# Shaping a minibinder against MutT4

The target was the mutator protein MutT4 from Atribacterota.

Target sequence: MNITNVQACGGIVRKFEGQNQYILLIRKKNSPLWTLPKGHQENHESDQETAIREVQEETGYQCNIEKTAGEIKFQYQKNGQSFFERVKYFVMIPENNINAFDTEEIEEVRWVEIKEAKNFLFYQNEKDLIQIIIEKKF

Starting minibinder: QRLRELSKFDIMEVIIKVVKEKSFKTTKEFLSYVRQELEAQGFDVSDLDEYRDFIVERGGRLGGQNDRFLKN

The predicted pose of the binder on its target:
Amino acid sequence: MNITNVQACGGIVRKFEGQNQYILLIRKKNSPLWTLPKGHQENHESDQETAIREVQEETGYQCNIEKTAGEIKFQYQKNGQSFFERVKYFVMIPENNINAFDTEEIEEVRWVEIKEAKNFLFYQNEKDLIQIIIEKKF
Amino acid sequence: QRLRELSKFDIMEVIIKVVKEKSFKTTKEFLSYVRQELEAQGFDVSDLDEYRDFIVERGGRLGGQNDRFLKN
Repeated sequence: MNITNVQACGGIVRKFEGQNQYILLIRKKNSPLWTLPKGHQENHESDQETAIREVQEETGYQCNIEKTAGEIKFQYQKNGQSFFERVKYFVMIPENNINAFDTEEIEEVRWVEIKEAKNFLFYQNEKDLIQIIIEKKF
Repeated sequence: QRLRELSKFDIMEVIIKVVKEKSFKTTKEFLSYVRQELEAQGFDVSDLDEYRDFIVERGGRLGGQNDRFLKN
């Protein structure tokens, strides 16, 4: 069985209000699940370009990259085909909110205090990534 | 008693429940549990095949990202 490799990039978009750190989560239409914004890399994009574009499309925020956060890897099945996906995440700082996210795919965008993010996120690999941010005091 | 109409949101909630509560190793087992749970909740599953690609993709991603990779 052949495995199709997929490259994706996403963002941990954050802001500080006093001592509190907030990150941006999304919820797609037709889903109760909260996730980090991410998407598939397009031809000729750098990883950074992919993350910036996908974050803007899914959240409406134009962001600058602060640093690399980490990478999530996983396998899944779709239509009988196996996929291996890599998602490279960047810590990002919002510059602008253009108030225009993809309302055809995204139901809600929400700032969540980082220590509470594990109560929103469903995927363990995303929870683990956020925990690293907390522990290293990024 | 009237059967409930399927929606992607309701199917997604059932997928989450099955992933949390059932033990399975194959896509066939997963799909069977999803159908059984929808039936148990009173949904009309006559059109469930129209959602197969949605269920398989979402179940596969839920499994993979939670260390439960589904195999055919």

All structures and outcomes here were computed, and none was tested in the lab.

## Helix 3 and the target's aromatic residues

The first mutant combined Gln65Thr and Lys71Trp. In the starting binder, the initial baseline, Gln65 on helix 3 lay against the target's Phe74, Tyr123 and Asn125 and hydrogen-bonded to Asn125; Lys71, in the terminal loop, had no stable partner. Predicted affinity hardly changed, and neither mutation was kept. The mutant could not be placed reliably on the target, leaving its contacts unknown.

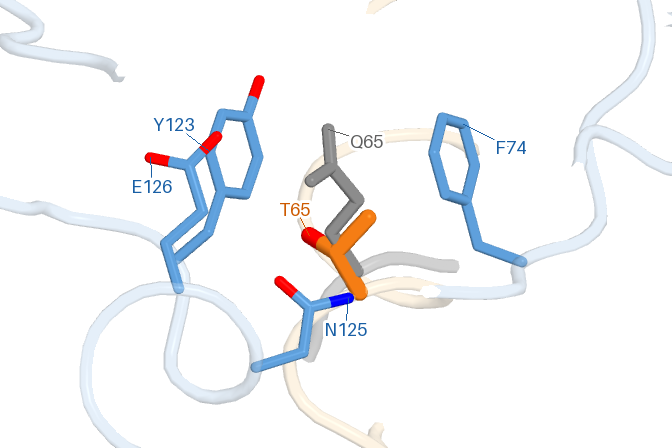
Gln65Thr beside the target's Phe74, Tyr123 and Asn125, with the old side chain gray, the new one orange and target residues blue. Throughout, dashed lines are the polar contacts of just the one model drawn; some don't hold up in repeat predictions, and the text doesn't count them.

Next came Gly60Asn, Leu62Met and Gln65Asn. Besides Gln65, these replaced Gly60, which grazed the target's Gln75 to Gln77, and Leu62, which nestled against its Leu33, Phe122 and Tyr123. The predicted effect was negative. With an uncertain pose and simultaneous changes, no single mutation could be blamed.

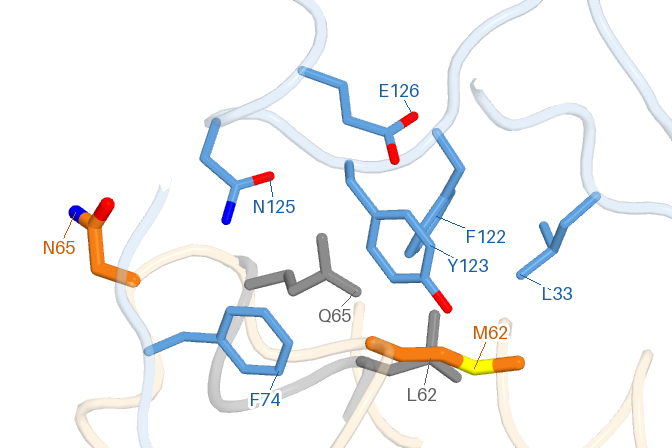
Gln65Asn and Leu62Met, overlaid on the baseline pose, near the target's Leu33, Phe74, Phe122 and Tyr123.

## Helix 1 and the target loop around Pro32

Lys8Arg, Lys20Tyr and Val56Ala were tried together. The two lysines rested on the target's Asn30 and Phe122, respectively, while Val56 just reached its Gln77. The combination was expected to reduce affinity. No dependable pose emerged to show why.

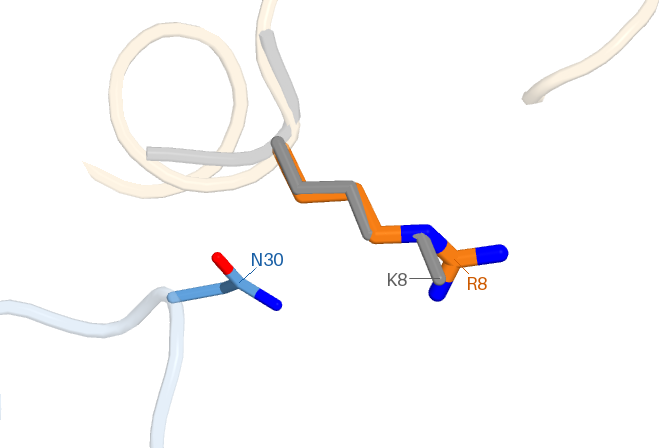
Lys8Arg next to the target's Asn30.

Glu13Asp shortened a binder side chain that leaned on the target's Pro32. Predicted affinity decreased. The new contacts were unclear, but aspartate keeps the charge while losing a methylene, so reach or its weaker preference for helices may have mattered.

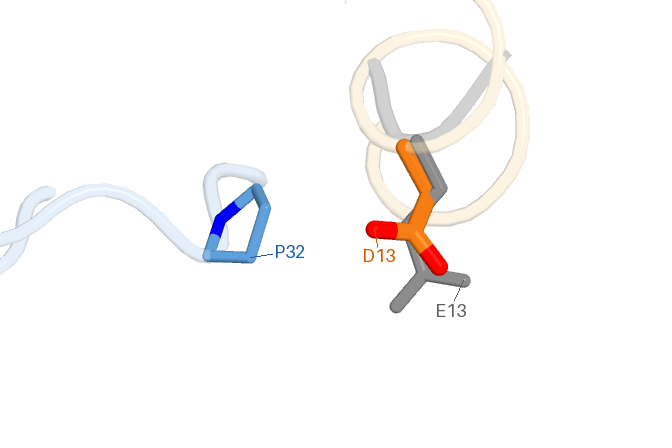
Glu13Asp beside the target's Pro32.

## Around the target's Phe122 to Asn125

Gln65Asp put an acid where the binder's glutamine had met the target's Phe74, Tyr123 and Asn125. It was predicted to be harmful. Although the binding geometry was unresolved, a short, charged side chain plausibly paid a price for shedding water beside aromatic rings.

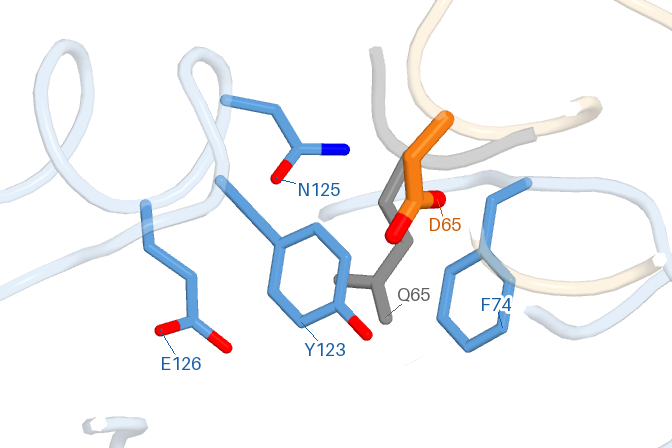
Gln65Asp among the target's Phe74, Tyr123, Asn125 and Glu126.

Another mutant paired Lys8Gln, at the contact with the target's Asn30, with Leu62His, facing its Leu33, Phe122 and Tyr123. The pair was expected to reduce affinity, and its placement was uncertain. Polar histidine may have suited that greasy patch poorly, though it was never tested alone.

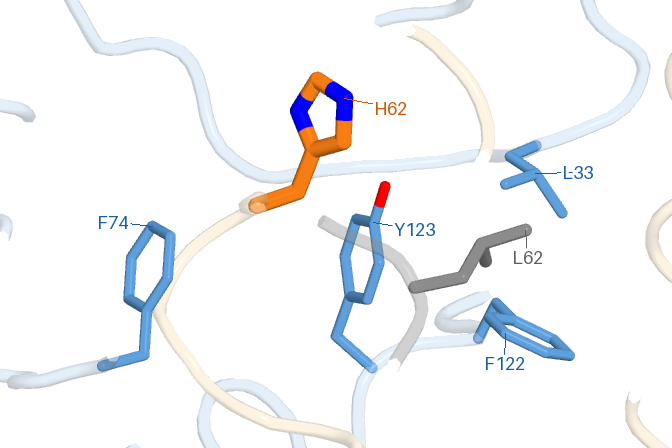
Leu62His, overlaid on the baseline pose, with the target's Leu33, Phe122 and Tyr123.

Val56Ile and Asn66Asp changed a residue that skimmed the target's Gln77 and one that hydrogen-bonded to its Gln124 backbone. The predicted effect was negative, with no trustworthy pose. Aspartate lacks asparagine's side-chain hydrogen-bond donor, but the bulkier isoleucine could also have contributed.

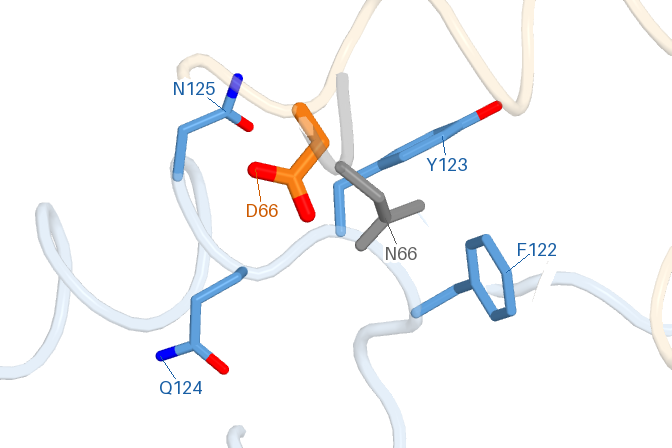
Asn66Asp near the target's Phe122, Tyr123 and Gln124.

Gln65Phe and Lys71Gln replaced the binder's hydrogen-bonding partner for the target's Asn125 and its unengaged loop lysine. Predicted affinity fell, and the contacts could not be assigned. Offering a ring to the target's Phe74 and Tyr123 apparently was not enough in this pairing.

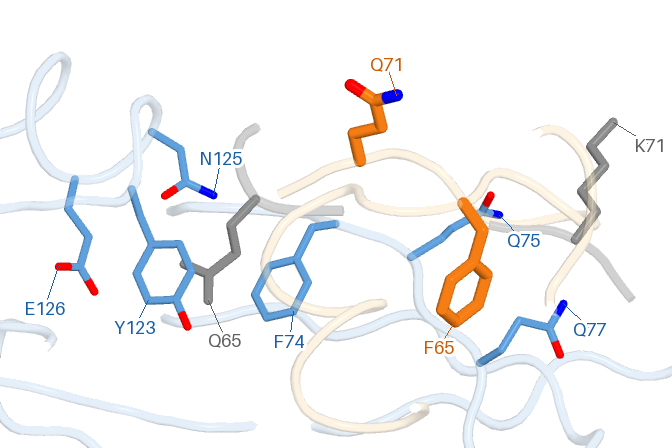
Gln65Phe and Lys71Gln, overlaid on the baseline pose, with the target's Phe74, Gln77, Tyr123 and Asn125.

## The flanks of the interface

Met12His and Glu57His altered separate parts of the binder. Met12 sat against the target's Ser31, Pro32 and Leu33, and Glu57 formed a salt bridge with its Lys78. Together they were predicted to be harmful. The pose was unreliable, so lost nonpolar packing and a lost charge pair both remained possible causes.

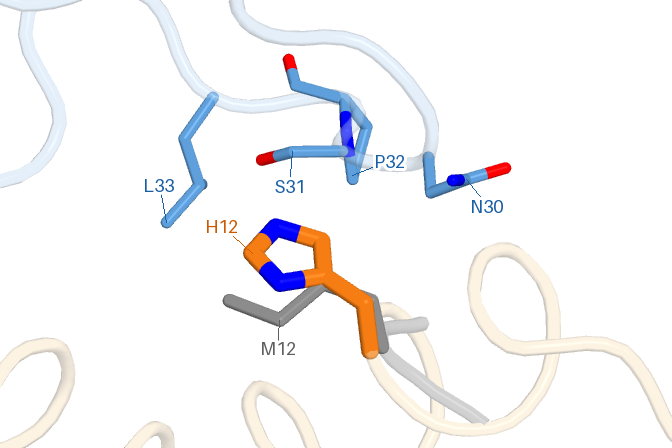
Met12His, overlaid on the baseline pose, beside the target's Ser31, Pro32 and Leu33.

Asn66Asp returned, this time with Asn72Gln. The original asparagines hydrogen-bonded to the target backbone at Gln124 and Gly80, respectively. The pair was predicted to be harmless, but the baseline stayed. Asp66 only brushed the target's Phe122 and Tyr123, Gln72 had no lasting contact, and the binder's Gln65 lost its packing against the target's Asn125. Neither asparagine's hydrogen bond therefore seemed essential.

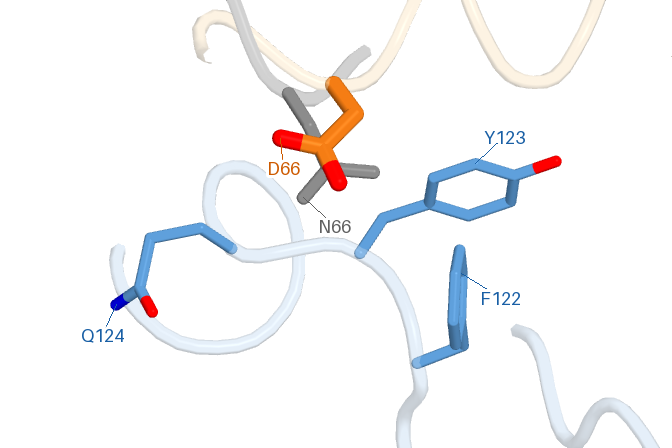
Asn66Asp with the target's Phe122, Tyr123 and Gln124.

## Helix 3 along the target's Phe74 to Asn79

Gly64Lys was combined with Gln65Thr. The binder's Gly64 lightly touched the target's Phe74 and Gln75, next to Gln65 and its bonds to the target's Asn125. Predicted affinity decreased, and no clear pose emerged. Since Thr65 had been tolerated alongside Trp71, crowding by the lysine was a reasonable but unproven suspect.

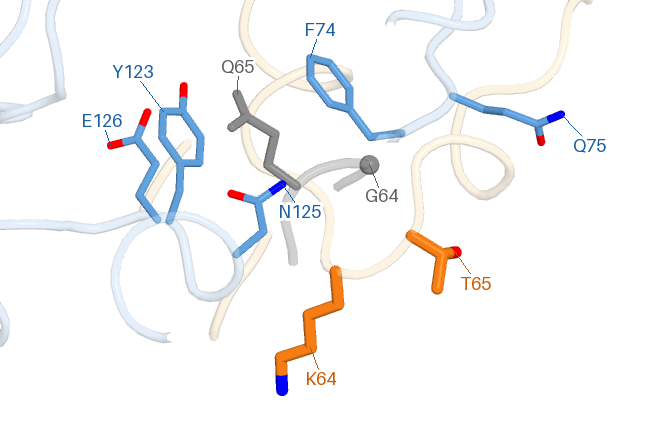
Gly64Lys and Gln65Thr, overlaid on the baseline pose, near the target's Phe74, Gln75, Tyr123 and Asn125.

Asp53His changed a binder residue that scarcely reached the target's Asn79. It was expected to reduce affinity. The mutant's placement was doubtful, and so faint an original contact did not explain the result.

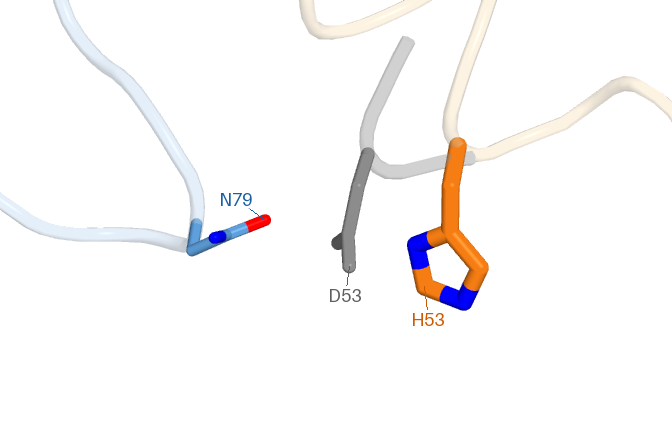
Asp53His beside the target's Asn79.

Arg61Met removed an arginine that packed against and hydrogen-bonded to the target's Tyr76 and formed a salt bridge with its Glu85, but also lay near its positively charged Lys38. The predicted effect was neutral, and arginine stayed. The new contacts were uncertain; relief from charge repulsion may have offset the lost polar bonds.

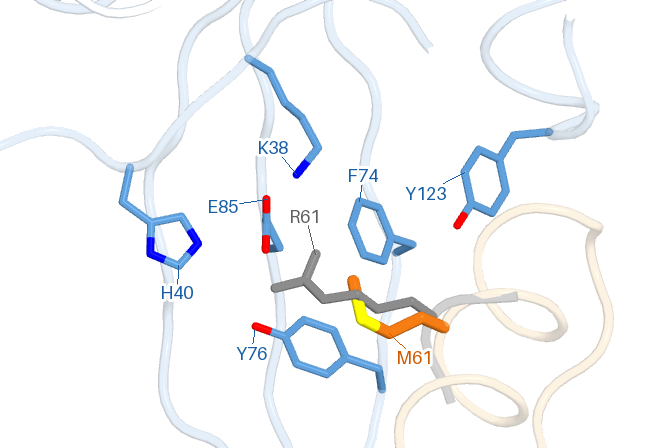
Arg61Met among the target's Lys38, Phe74, Tyr76 and Glu85.

Val56Thr introduced a hydroxyl where valine had grazed the target's Gln77. Predicted affinity stayed about level, so the mutation was not kept. Thr56 packed against Gln77 and hydrogen-bonded to its backbone, while the binder's Asp53 and Glu57 gained contacts with the target's Asn79 and Tyr76. However, the binder's Met12, Ile16 and Glu57 lost packing with the target's Ser31, Pro32 and Lys78, respectively, so gains and losses may have cancelled.

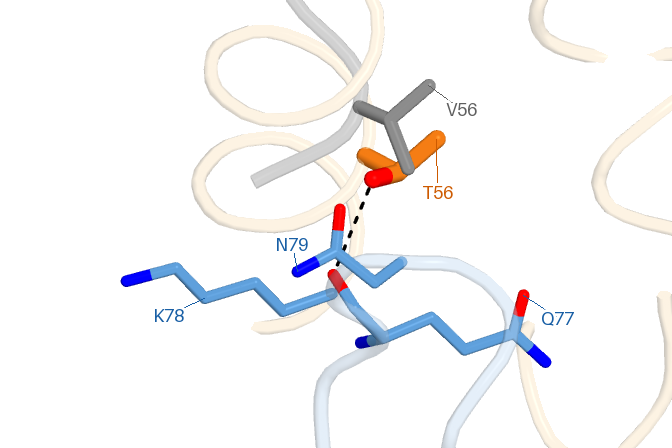
Val56Thr alongside the target's Gln77, Lys78 and Asn79.

## The middle of the interface and the binder's tail

Leu62Ile and Phe69Tyr came next. Leu62 touched the target's Leu33, Phe122 and Tyr123, and Phe69 lay along its Gln75, Tyr76 and Gln77. The pair was expected to enhance affinity and became the baseline.

Ile62 kept the Leu33 and Phe122 contacts but not Tyr123, and Tyr69 found no steady partner. The binder's Met12 also lost the target's Leu33, and its Asn66 lost the bond to the target's Gln124. These losses did not explain the gain, and neither mutation could be credited alone.

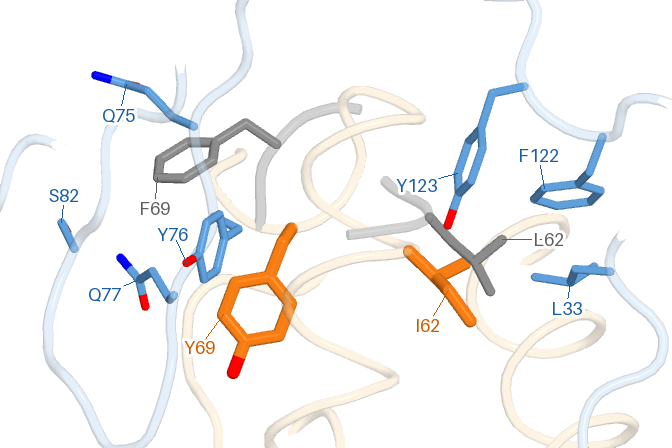
Leu62Ile and Phe69Tyr with the target's Leu33, Gln75, Tyr76, Gln77 and Phe122.

On that baseline, Arg61Tyr replaced the arginine that bonded to the target's Tyr76 and Glu85 while sitting close to its Lys38. Predicted affinity increased, and the mutation was carried forward. Tyr61 hydrogen-bonded to both Lys38 and Glu85 and packed against the target's Phe74, Tyr76 and Glu85. The binder's Tyr69 now touched Tyr76 and hydrogen-bonded to the target's Gln77, and its Glu13 regained the target's Pro32.

Tyrosine probably suited this mixed site because its ring could meet aromatic neighbours while its neutral hydroxyl could bond to either charge. Methionine had also removed the positive charge, on the earlier baseline, without a gain, suggesting that ending the repulsion was not sufficient.

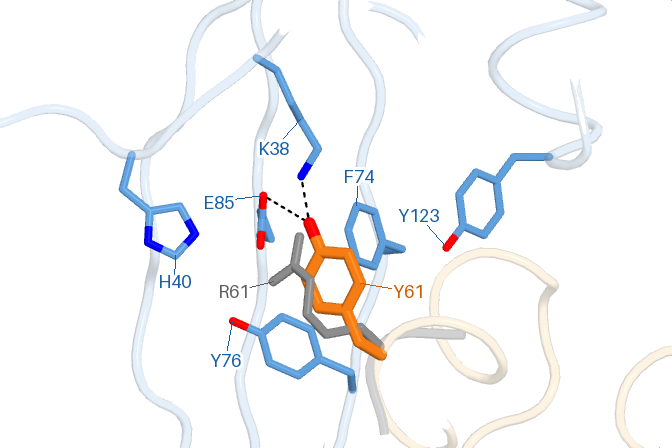
Arg61Tyr among the target's Lys38, Phe74, Tyr76 and Glu85.

## Helix 1 and the end of helix 3

Glu13Lys and Gln65Lys placed positive charges where Glu13 touched the target's Pro32 and Gln65 met its Phe74, Tyr123 and Asn125. The predicted effect was negative. Lys13 still reached Pro32, and Lys65 formed a salt bridge with the target's Glu126, but it also came close to the target's Lys38. The binder's Tyr61 lost its hold on the target's Glu85, and its Tyr69 left the target's Tyr76. Repulsion and disruption around Tyr61 may have outweighed the new charge pair.

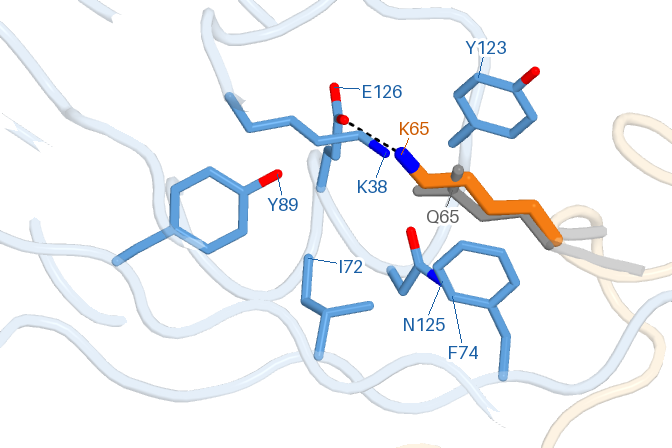
Gln65Lys with the target's Lys38, Phe74, Tyr123, Asn125 and Glu126.

Phe9Met, Asn66Leu and Lys71Pro were made together. In the baseline, Phe9 lay on the target's Asn30, Ser31 and Pro32, Asn66 touched its Phe122, and Lys71 had no regular partner. The set was predicted to be helpful and was kept.

Met9 held the same contacts, Leu66 reached the target's Tyr123 as well as Phe122, and Pro71 remained unengaged. The binder's Tyr69 lost the target's Tyr76 and Gln77. Leucine may have covered the aromatic patch better, and proline may have stiffened the tail, but their effects were not separated from that of Met9.

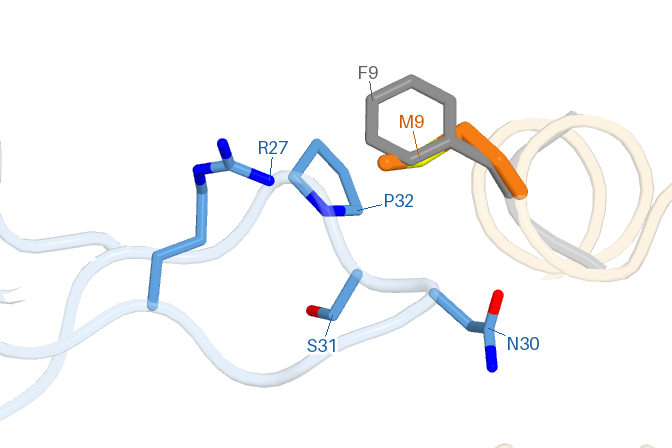
Phe9Met beside the target's Arg27, Asn30, Ser31 and Pro32.

## The whole interface

The best design carried Phe9Met, Arg61Tyr, Leu62Ile, Asn66Leu, Phe69Tyr and Lys71Pro. Its predicted affinity was far higher than that of the starting binder, and its interface was modelled with confidence.

Final sequence: QRLRELSKMDIMEVIIKVVKEKSFKTTKEFLSYVRQELEAQGFDVSDLDEYRDFIVERGGYIGGQLDRYLPN

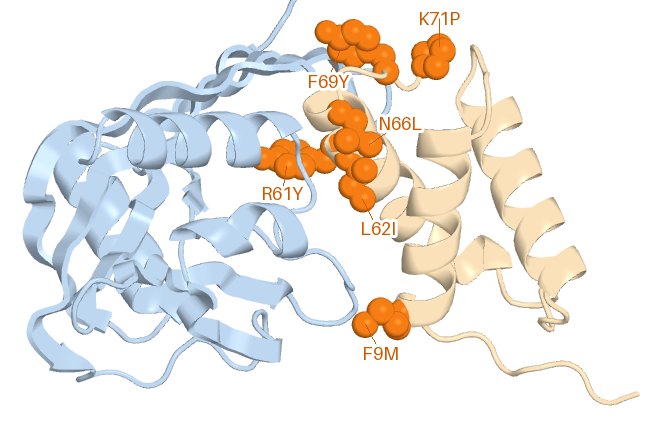
The final complex, with the target pale blue, the binder pale orange and the side chains that differ from the start as orange spheres.

The predictions favored a neutral, hydrogen-bonding aromatic at binder position 61, where tyrosine joined the target's Lys38 and Glu85 while resting on its Phe74 and Tyr76. They also favored designs with aliphatic side chains at 62 and 66, covering the target's Leu33, Phe122 and Tyr123. On helix 1, nonpolar Met9, Met12 and Ile16 lined the target loop around Pro32, flanked by Lys8 and Lys20. The binder's Glu57, Gln65 and Tyr69 supplied polar links to the target's Lys78, Asn125 and Gln75, respectively.

The predictions argued for keeping glutamine at 65, since no mutant that replaced it came out ahead, and against aspartate at 13 or histidine at 53. Combined mutations suggested, less firmly, avoiding histidine at the nonpolar positions 12 and 62 and positive charge near the target's Lys38.